Designing a minibinder against the flagellar secretion chaperone FliS

The binder covered a helical surface of FliS, a flagellar secretion chaperone from Lactobacillaceae. On this surface, nonpolar side chains, including proline, leucine and phenylalanine, lay alongside charged and polar ones. Every structure and every verdict on binding here was predicted from a modeled interface, not measured.

The target sequence was: MYTDNRRAKDVYLGSQILGASPEKLVIFLYEGAIKSLKRAEFALDNSDNKSAHHELVKAQDIINELKQSINQEVAGELPTNLVSLYDFMLNELVKANLGKDKGTIGPVVDMLSELLESWQEVLAQQNNI

The starting binder, 63 residues with four helices, was: MRLTPEQKRRAREALEEAFEEYPDDDLAGLEFIYRVFRELLSPEDFEELRAGGPMAIVEALKN

Predicted complex (target, then binder):
């Protein structure tokens, strides 16, 4: 009884924090891509190329999903520049995976982190409104 | 894209379930959400949603 009630309460609190705002889906995807890239860096530091491949591909898949969202916005130069940024990141991860070299992963993490910060600011504004 | 109120409710439940069931695998969570939308939408509407990426999901669920 107590265990079931505590589990139900934990699920409820999680839903209020995360599920009440669909915009958090985009935030979680950015965080997921960053996490996978950091795991790829760790794997490469340990010469674990199989894990590095898995994590790099996962990050690329997430970045591809995020890129598709850009086509929803508006005609204009800003969406085109953002598409080019995503294509750049994808190409750098292909290079990292082919060369098993983490040298290009850090810059991609930095770019994703800046985009994530922008989304987190948007979400904070919605909570105040 | 315009969803019925029942479709929105089901999709929001799926979003919450995805976050709770896949906290460390956001891509699997997203794929689960897309599977729910595939069942809710016509094939044509699903392809439109899928082409718009995660932001299309956000926009479809906005109040």
């Amino acid at each position: 009884m107590y265990t079931d009630n505590r589990r139900a309460k934990d699920v409820y609190l999680g839903s209020q924090i995360l599920g009440a705002s669909p915009e958090k889906l985009v935030i979680f995807l950015y965080e997921g891509a960053i996490k996978s890239l950091k795991r790829a860096e760790f794997a490469l530091d340990n010469s674990d190329n199989k894990s590095a491949h898995h994590e790099l591909v996962k990050a690329q898949d997430i970045i591809n999903e995020l890129k598709q969202s850009i086509n929803q916005e508006v005609a204009g130069e800003l969406p085109t520049n953002l598409v080019s940024l995503y294509d750049f990141m994808l190409n750098e991860l292909v290079k990292a995976n082919l060369g098993k070299d983490k040298g290009t992963i850090g810059p991609v993490v930095d770019m994703l982190s800046e985009l994530l910060e922008s989304w987190q600011e948007v979400l904070a504004q919605q909570n105040n409104i | 894209m315009r969803l019925t109120p029942e479709q929105k409710r089901r999709a929001r439940e799926a979003l919450e379930e995805a976050f709770e069931e896949y906290p460390d695998d956001d891509l699997a969570g997203l794929e689960f959400i897309y599977r729910v939308f595939r069942e809710l939408l016509s094939p044509e509407d699903f392809e439109e949603l899928r082409a718009g990426g995660p932001m299309a999901i956000v926009e479809a669920l906005k109040n």

Each step applied mutations to the best design so far, called the reference. They were carried forward only if the calculation favored the variant over that reference.

Step 1 changed binder glutamate 16 to asparagine and glycine 53 to serine, and was strongly disfavored by the calculation. Glu16 in helix 1 had only grazed target Gly19, while Gly53, in a loop, lay near target Glu65, Gln68 and Ser69. The variant could not be placed reliably on FliS, which such light contacts did not explain.

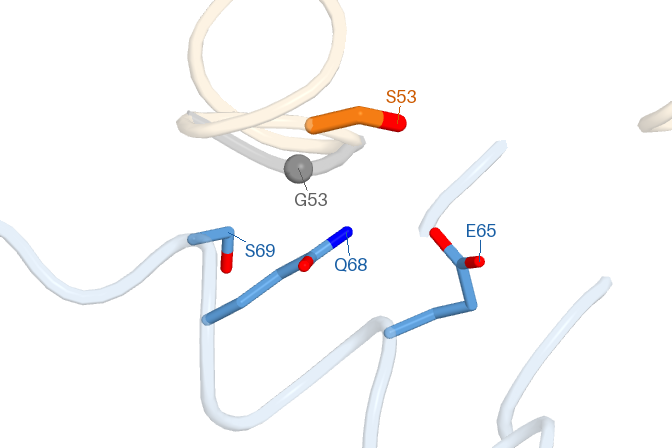
Glycine 53 to serine near target Glu65, Gln68 and Ser69, with the old residue in gray, the new in orange and the target's residues in blue. Throughout, dashed lines are the polar contacts of just the one model drawn; a bond that most other predictions lack is treated as absent in the text.

Step 2 combined aspartate 24 to asparagine, aspartate 25 to leucine, glycine 52 to leucine and lysine 62 to glutamine. The calculation strongly disfavored it and gave no dependable bound arrangement. Binder Asp24, in a loop, had formed a salt bridge with target Lys35, while the others made only marginal contact. Losing that charge may have mattered, but its effect was not isolated.

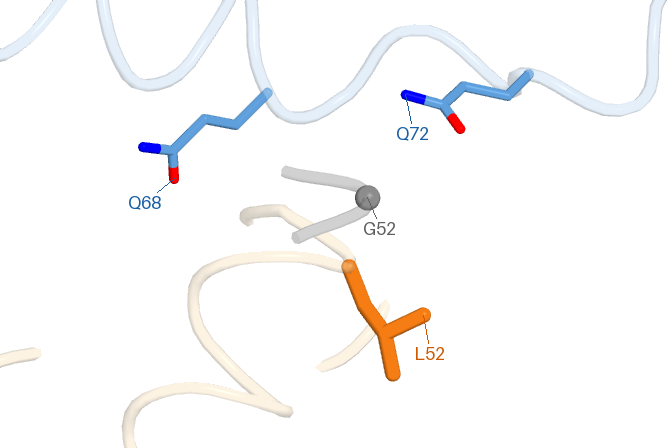
Glycine 52 to leucine beside target Gln68 and Gln72.

In step 3, proline 23 to alanine with lysine 62 to arginine was favored and became the reference. In the binder's loop, Ala23 made a backbone hydrogen bond to target Lys35, whose salt bridge moved from binder Asp24 to Asp26. In helix 4, Arg62 formed a salt bridge with target Glu23, which the lysine had scarcely reached. A loop freed from proline's ring and arginine's longer reach could each have helped.

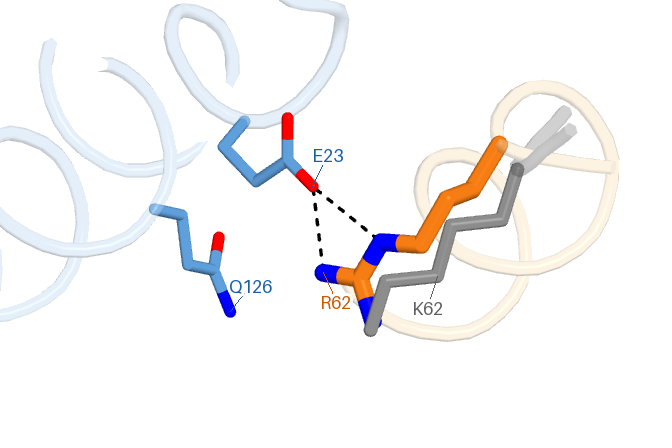
Lysine 62 to arginine with target Glu23 and Gln126.

Step 4, arginine 50 to leucine with methionine 55 to glutamine, was strongly disfavored. Arg50 in helix 3 had made a salt bridge with target Glu65 and a hydrogen bond to Gln68, and Met55 in helix 4 had rested against target Ser69 and Trp119. No reliable complex emerged, plausibly because a charge pair was removed just as a nonpolar contact turned polar.

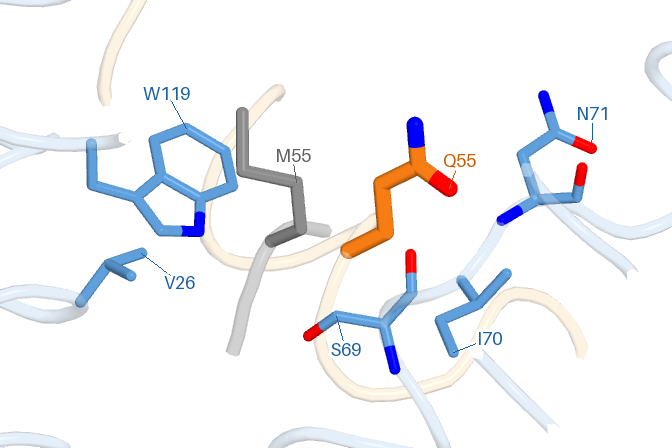
Methionine 55 to glutamine, overlaid on the earlier design's pose, near target Val26, Ser69 and Trp119.

Step 5 changed arginine 12 to valine and leucine 15 to isoleucine, and the calculation strongly disfavored the pair. In helix 1, Leu15 had leaned on target Pro22 and Arg12 had brushed it, but neither replacement kept a lasting contact. Both branch close to the backbone, which may have suited the helix poorly and left the proline ring out of reach.

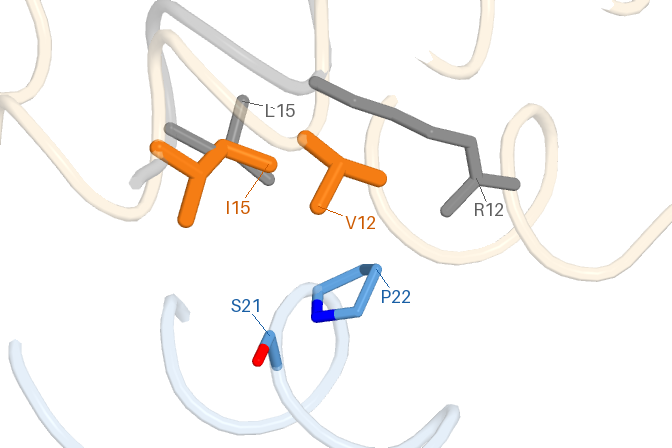
Leucine 15 to isoleucine and arginine 12 to valine near target Ser21 and Pro22.

Step 6, phenylalanine 19 to leucine with aspartate 26 to arginine, was strongly favored and gave a new reference. In helix 2, Arg26 still lay against target Phe28 and Gly32, but added a hydrogen bond to the Phe28 backbone and a salt bridge with Glu31. Target Lys35 paired with binder Asp24 again. In helix 1, Leu19 gave up contact with target Leu25, which binder Leu15 and Ile33 picked up. Replacing a negative charge near target Glu31 was a plausible benefit, although the mutations were not tested separately.

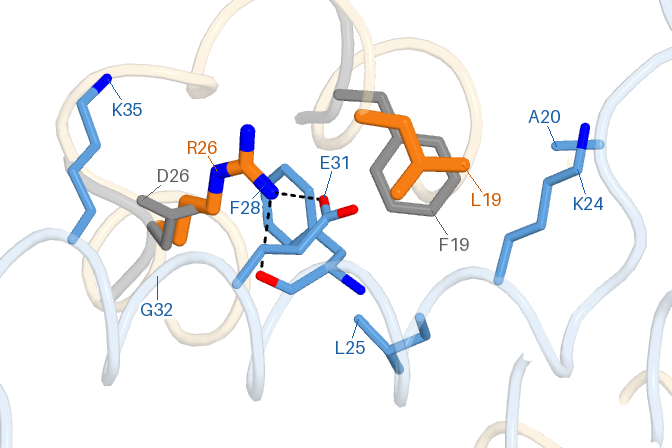
Aspartate 26 to arginine and phenylalanine 19 to leucine with target Leu25, Phe28, Glu31 and Lys35.

In step 7, arginine 12 to isoleucine and leucine 27 to serine were together disfavored. Leu27 in helix 2 had nestled against target Asp61 and Ile62, which the small, polar serine hardly reached, and binder Ile12 found no consistent partner. Lost nonpolar packing on target Ile62 seemed the likelier cost.

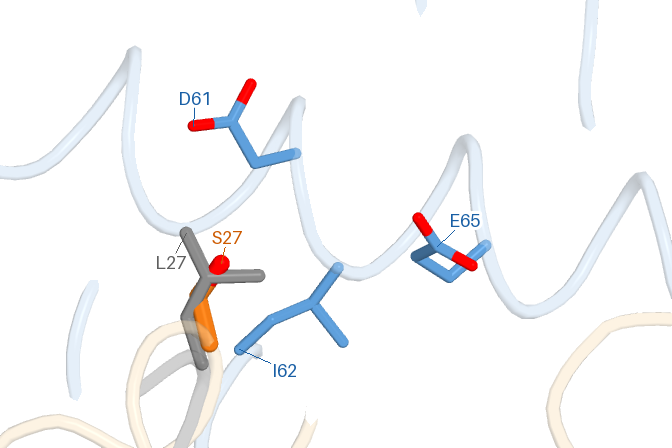
Leucine 27 to serine beside target Asp61, Ile62 and Glu65.

Step 8 introduced leucine 15 to glutamine, aspartate 24 to glutamate, alanine 51 to glutamine and methionine 55 to isoleucine. It was strongly disfavored, and its position on the target was uncertain. All the original residues had engaged FliS, including binder Leu15 at target Pro22 and Leu25. A polar amide probably suited that nonpolar patch poorly, but any of the mutations could have contributed.

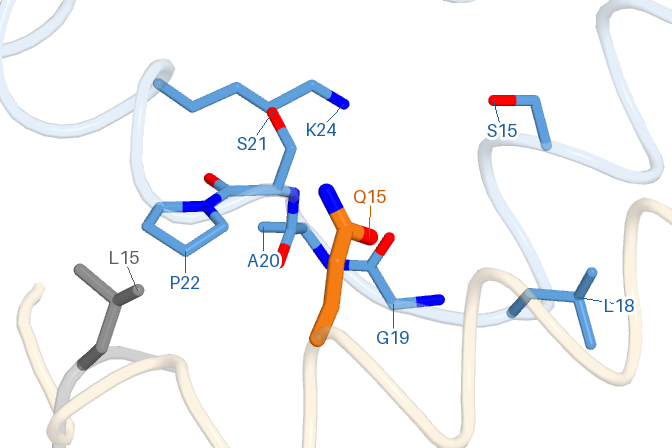
Leucine 15 to glutamine, overlaid on the earlier design's pose, near target Leu18, Pro22 and Lys24.

Step 9 reverted arginine 26 to aspartate and arginine 62 to lysine, which the calculation strongly disfavored. Binder Lys62 kept the salt bridge with target Glu23. Binder Asp26, however, lost the links to target Glu31 and the Phe28 backbone, and took target Lys35 away from binder Asp24. The contacts thus pointed to position 26 without clearing the lysine.

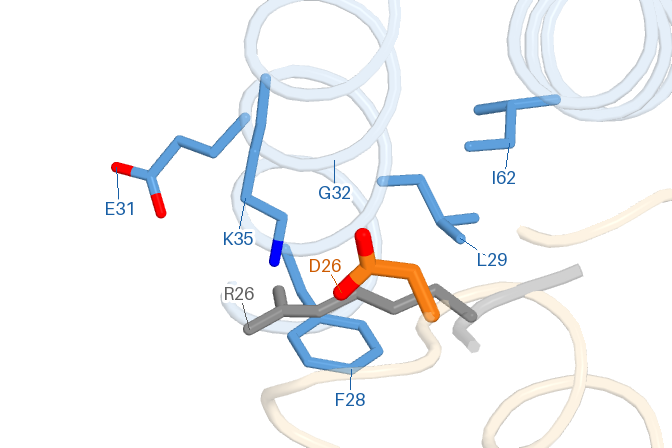
Arginine 26 to aspartate among target Phe28, Glu31, Gly32 and Lys35.

Step 10, proline 54 to leucine with arginine 62 to lysine, was strongly disfavored. In helix 4, Pro54 had sat against target Leu29 and Glu65, whereas leucine touched Leu25, Leu29, Leu66 and Ser69. Binder Lys62 held its salt bridge, but Met55 lost its backbone hydrogen bond to target Ser69, and binder Val58 left target Glu23. The larger residue may have gained contacts by shifting its neighbors.

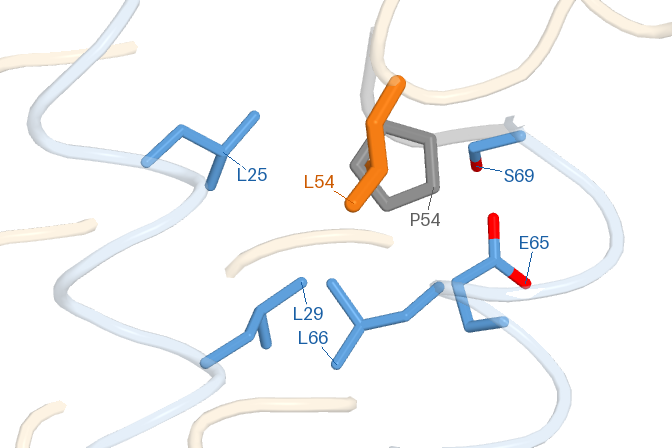
Proline 54 to leucine among target Leu25, Leu29, Glu65, Leu66 and Ser69.

Step 11 changed alanine 18 to tryptophan and leucine 19 to methionine, and was strongly disfavored by the calculation. In helix 1, Trp18 reached target Leu25, Phe28 and Leu29, where alanine had only skimmed Phe28, and binder Met19 added target Ala20. Binder Ile33 lost target Leu25, hinting at crowding by the large ring, though the contacts did not explain so large a penalty.

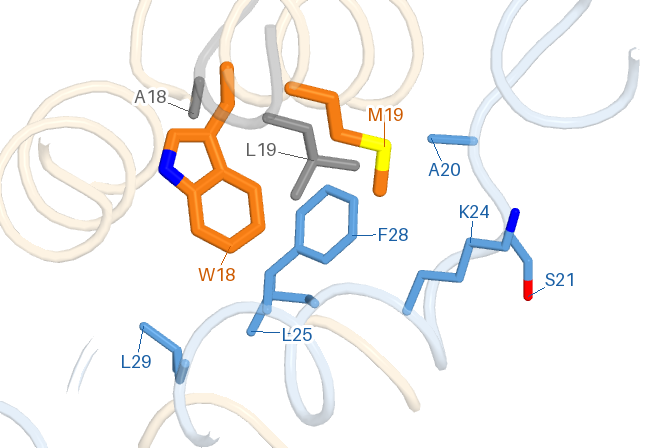
Leucine 19 to methionine and alanine 18 to tryptophan with target Lys24, Leu25, Phe28 and Leu29.

Step 12 combined leucine 19 to phenylalanine, arginine 26 to proline, glycine 52 to alanine and methionine 55 to leucine. The calculation disfavored it. Binder Phe19 regained target Leu25 and binder Leu55 added target Val26, but the proline could not reproduce arginine's salt bridge or hydrogen bond. Binder Tyr34 also lost its hydrogen bond to target Glu65, and binder Leu15 and Ile33 left target Leu25. These losses may have outweighed the new packing.

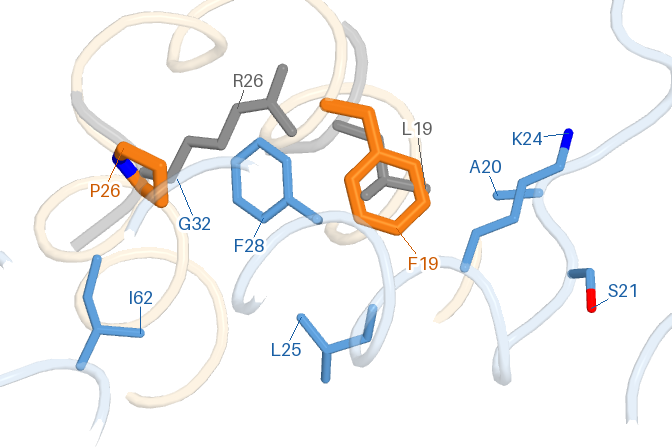
Arginine 26 to proline and leucine 19 to phenylalanine with target Leu25, Phe28, Gly32 and Ile62.

In step 13, proline 54 to methionine with leucine 61 to aspartate was strongly disfavored, leaving no trustworthy model of the complex. Leu61 in helix 4 had covered target Pro22, where a carboxylate would probably be costly to bury. As in step 10, a larger residue at binder position 54 may also have fitted badly.

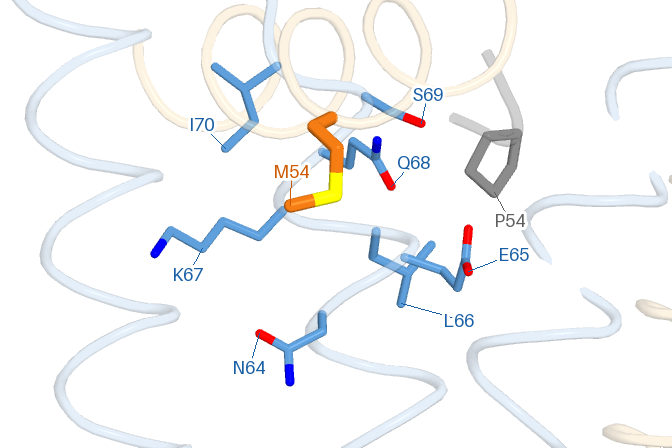
Proline 54 to methionine, overlaid on the earlier design's pose, near target Glu65, Leu66 and Ser69.

Step 14 brought alanine 23 to valine, glycine 52 to leucine, methionine 55 to glutamine and leucine 61 to phenylalanine. The calculation strongly disfavored this variant and could not settle where it sat. Added polarity near target Trp119, where binder Met55 had packed, or added bulk near target Pro22 and Gln68 could have been responsible.

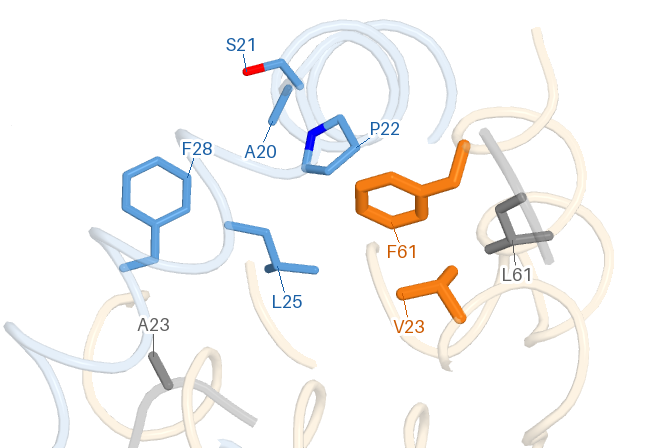
Leucine 61 to phenylalanine and alanine 23 to valine with target Pro22, Leu25 and Phe28.

Step 15, glutamate 31 to aspartate with arginine 50 to leucine, was disfavored. Shortening the binder's own Glu31, in helix 2, withdrew a negative charge from near target Glu65. But binder Leu50 lost the salt bridge to that glutamate and the backbone hydrogen bond to target Gln68. Any relief of repulsion apparently fell short of the loss.

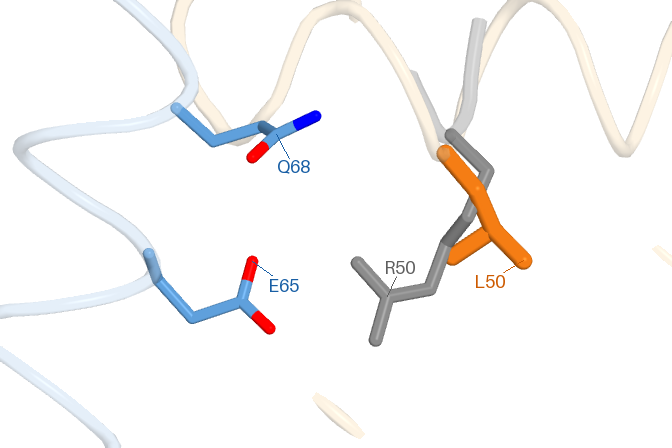
Arginine 50 to leucine beside target Glu65 and Gln68.

Step 16 changed alanine 23 to arginine and glutamate 31 to glutamine, and was neither favored nor disfavored, so the reference stayed. Binder Arg23, like the alanine, only grazed target Phe28 and Lys35. Binder Gln31 removed the like charge near target Glu65 with no evident gain, suggesting that this repulsion was minor.

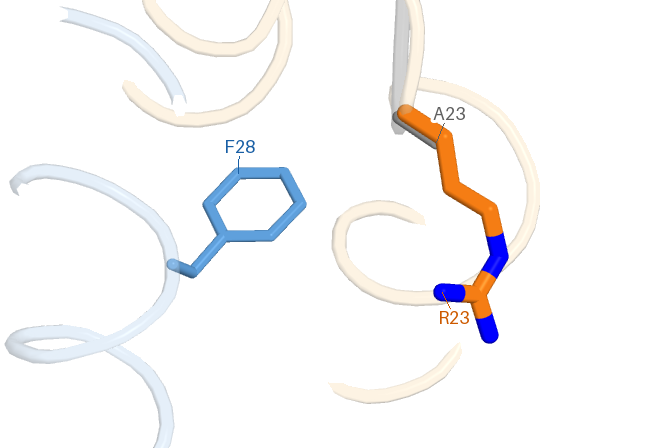
Alanine 23 to arginine near target Phe28.

Step 17 combined arginine 12 to tyrosine, leucine 19 to phenylalanine, arginine 26 to glutamine and glutamate 59 to alanine. It was favored by the calculation and became the reference. Where arginine had made only glancing contact, binder Tyr12 lay across target Ile17, Leu18 and Pro22. Binder Phe19 recovered target Leu25, while binder position 59 still had no regular partner. Binder Gln26 stayed against target Phe28 and Gly32 without the salt bridge to Glu31. The aromatic cover of nonpolar surface plausibly helped, and avoiding a negative charge at position 26 may have mattered more than supplying a positive one.

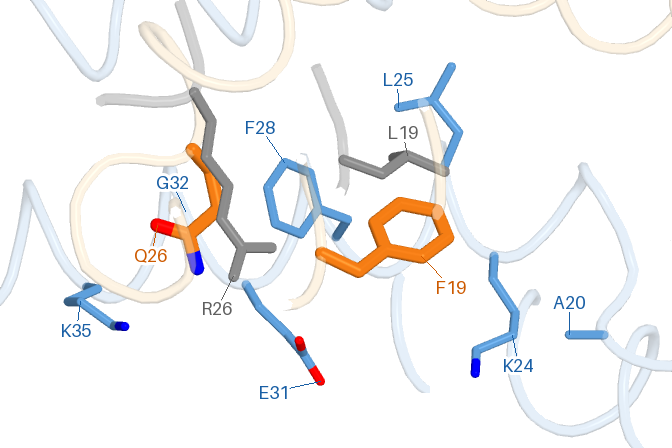
Arginine 26 to glutamine and leucine 19 to phenylalanine with target Lys24, Leu25, Phe28 and Glu31.

In step 18, phenylalanine 19 to tryptophan with valine 58 to tyrosine was strongly disfavored. In helix 4, Tyr58 kept valine's contacts, reached target Trp119 and hydrogen-bonded to Glu23. However, binder Trp19 and Pro54 lost target Leu25, and binder Leu15 moved from target Pro22 to Leu25. The bigger rings may have disturbed the surrounding fit.

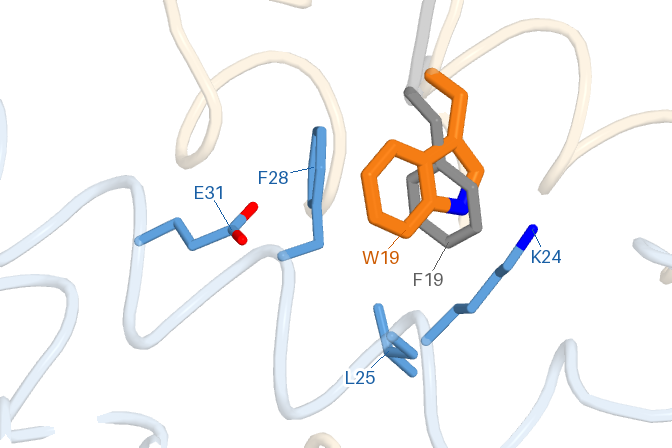
Phenylalanine 19 to tryptophan beside target Lys24, Leu25, Phe28 and Glu31.

The best design was that of step 17, which the calculation strongly favored over the start and whose interface was predicted with confidence. It differed from the start by Tyr12, Ala23, Gln26, Ala59 and Arg62.

Its sequence was: MRLTPEQKRRAYEALEEAFEEYADDQLAGLEFIYRVFRELLSPEDFEELRAGGPMAIVAALRN

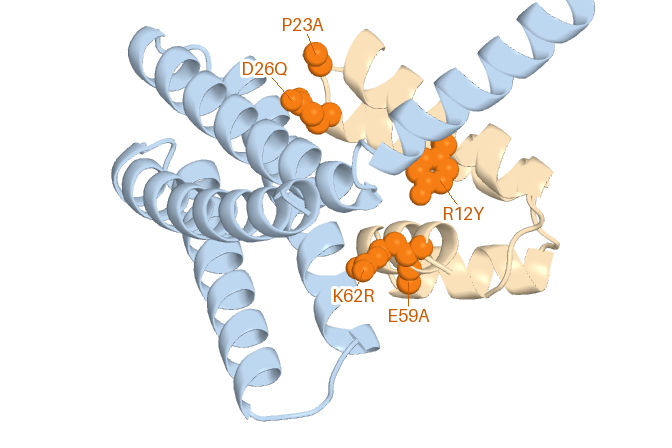
The whole final complex, with the target in pale blue, the binder in pale orange and the side chains that differ from the start as orange spheres.

Because mutations always came in groups, the preferences at single positions remained inferences. The predictions favored closely fitted nonpolar side chains: binder Leu15, Val58 and Leu61 around target Pro22, with binder Tyr12 extending the cover to target Ile17 and Leu18. They also favored phenylalanine or leucine at binder position 19 against target Phe28, binder Leu27 against target Ile62, the compact binder Pro54 against target Leu29, and binder Met55 against target Trp119.

Around this packing, the favored designs matched charges, pairing binder Asp24 with target Lys35, binder Arg50 with target Glu65 and binder Arg62 with target Glu23, with glutamine or arginine at binder position 26. The predictions argued against aspartate at that position, polar replacements in the nonpolar patches and extra bulk at binder positions 18, 54 and 58, even when the larger side chain touched more of the target.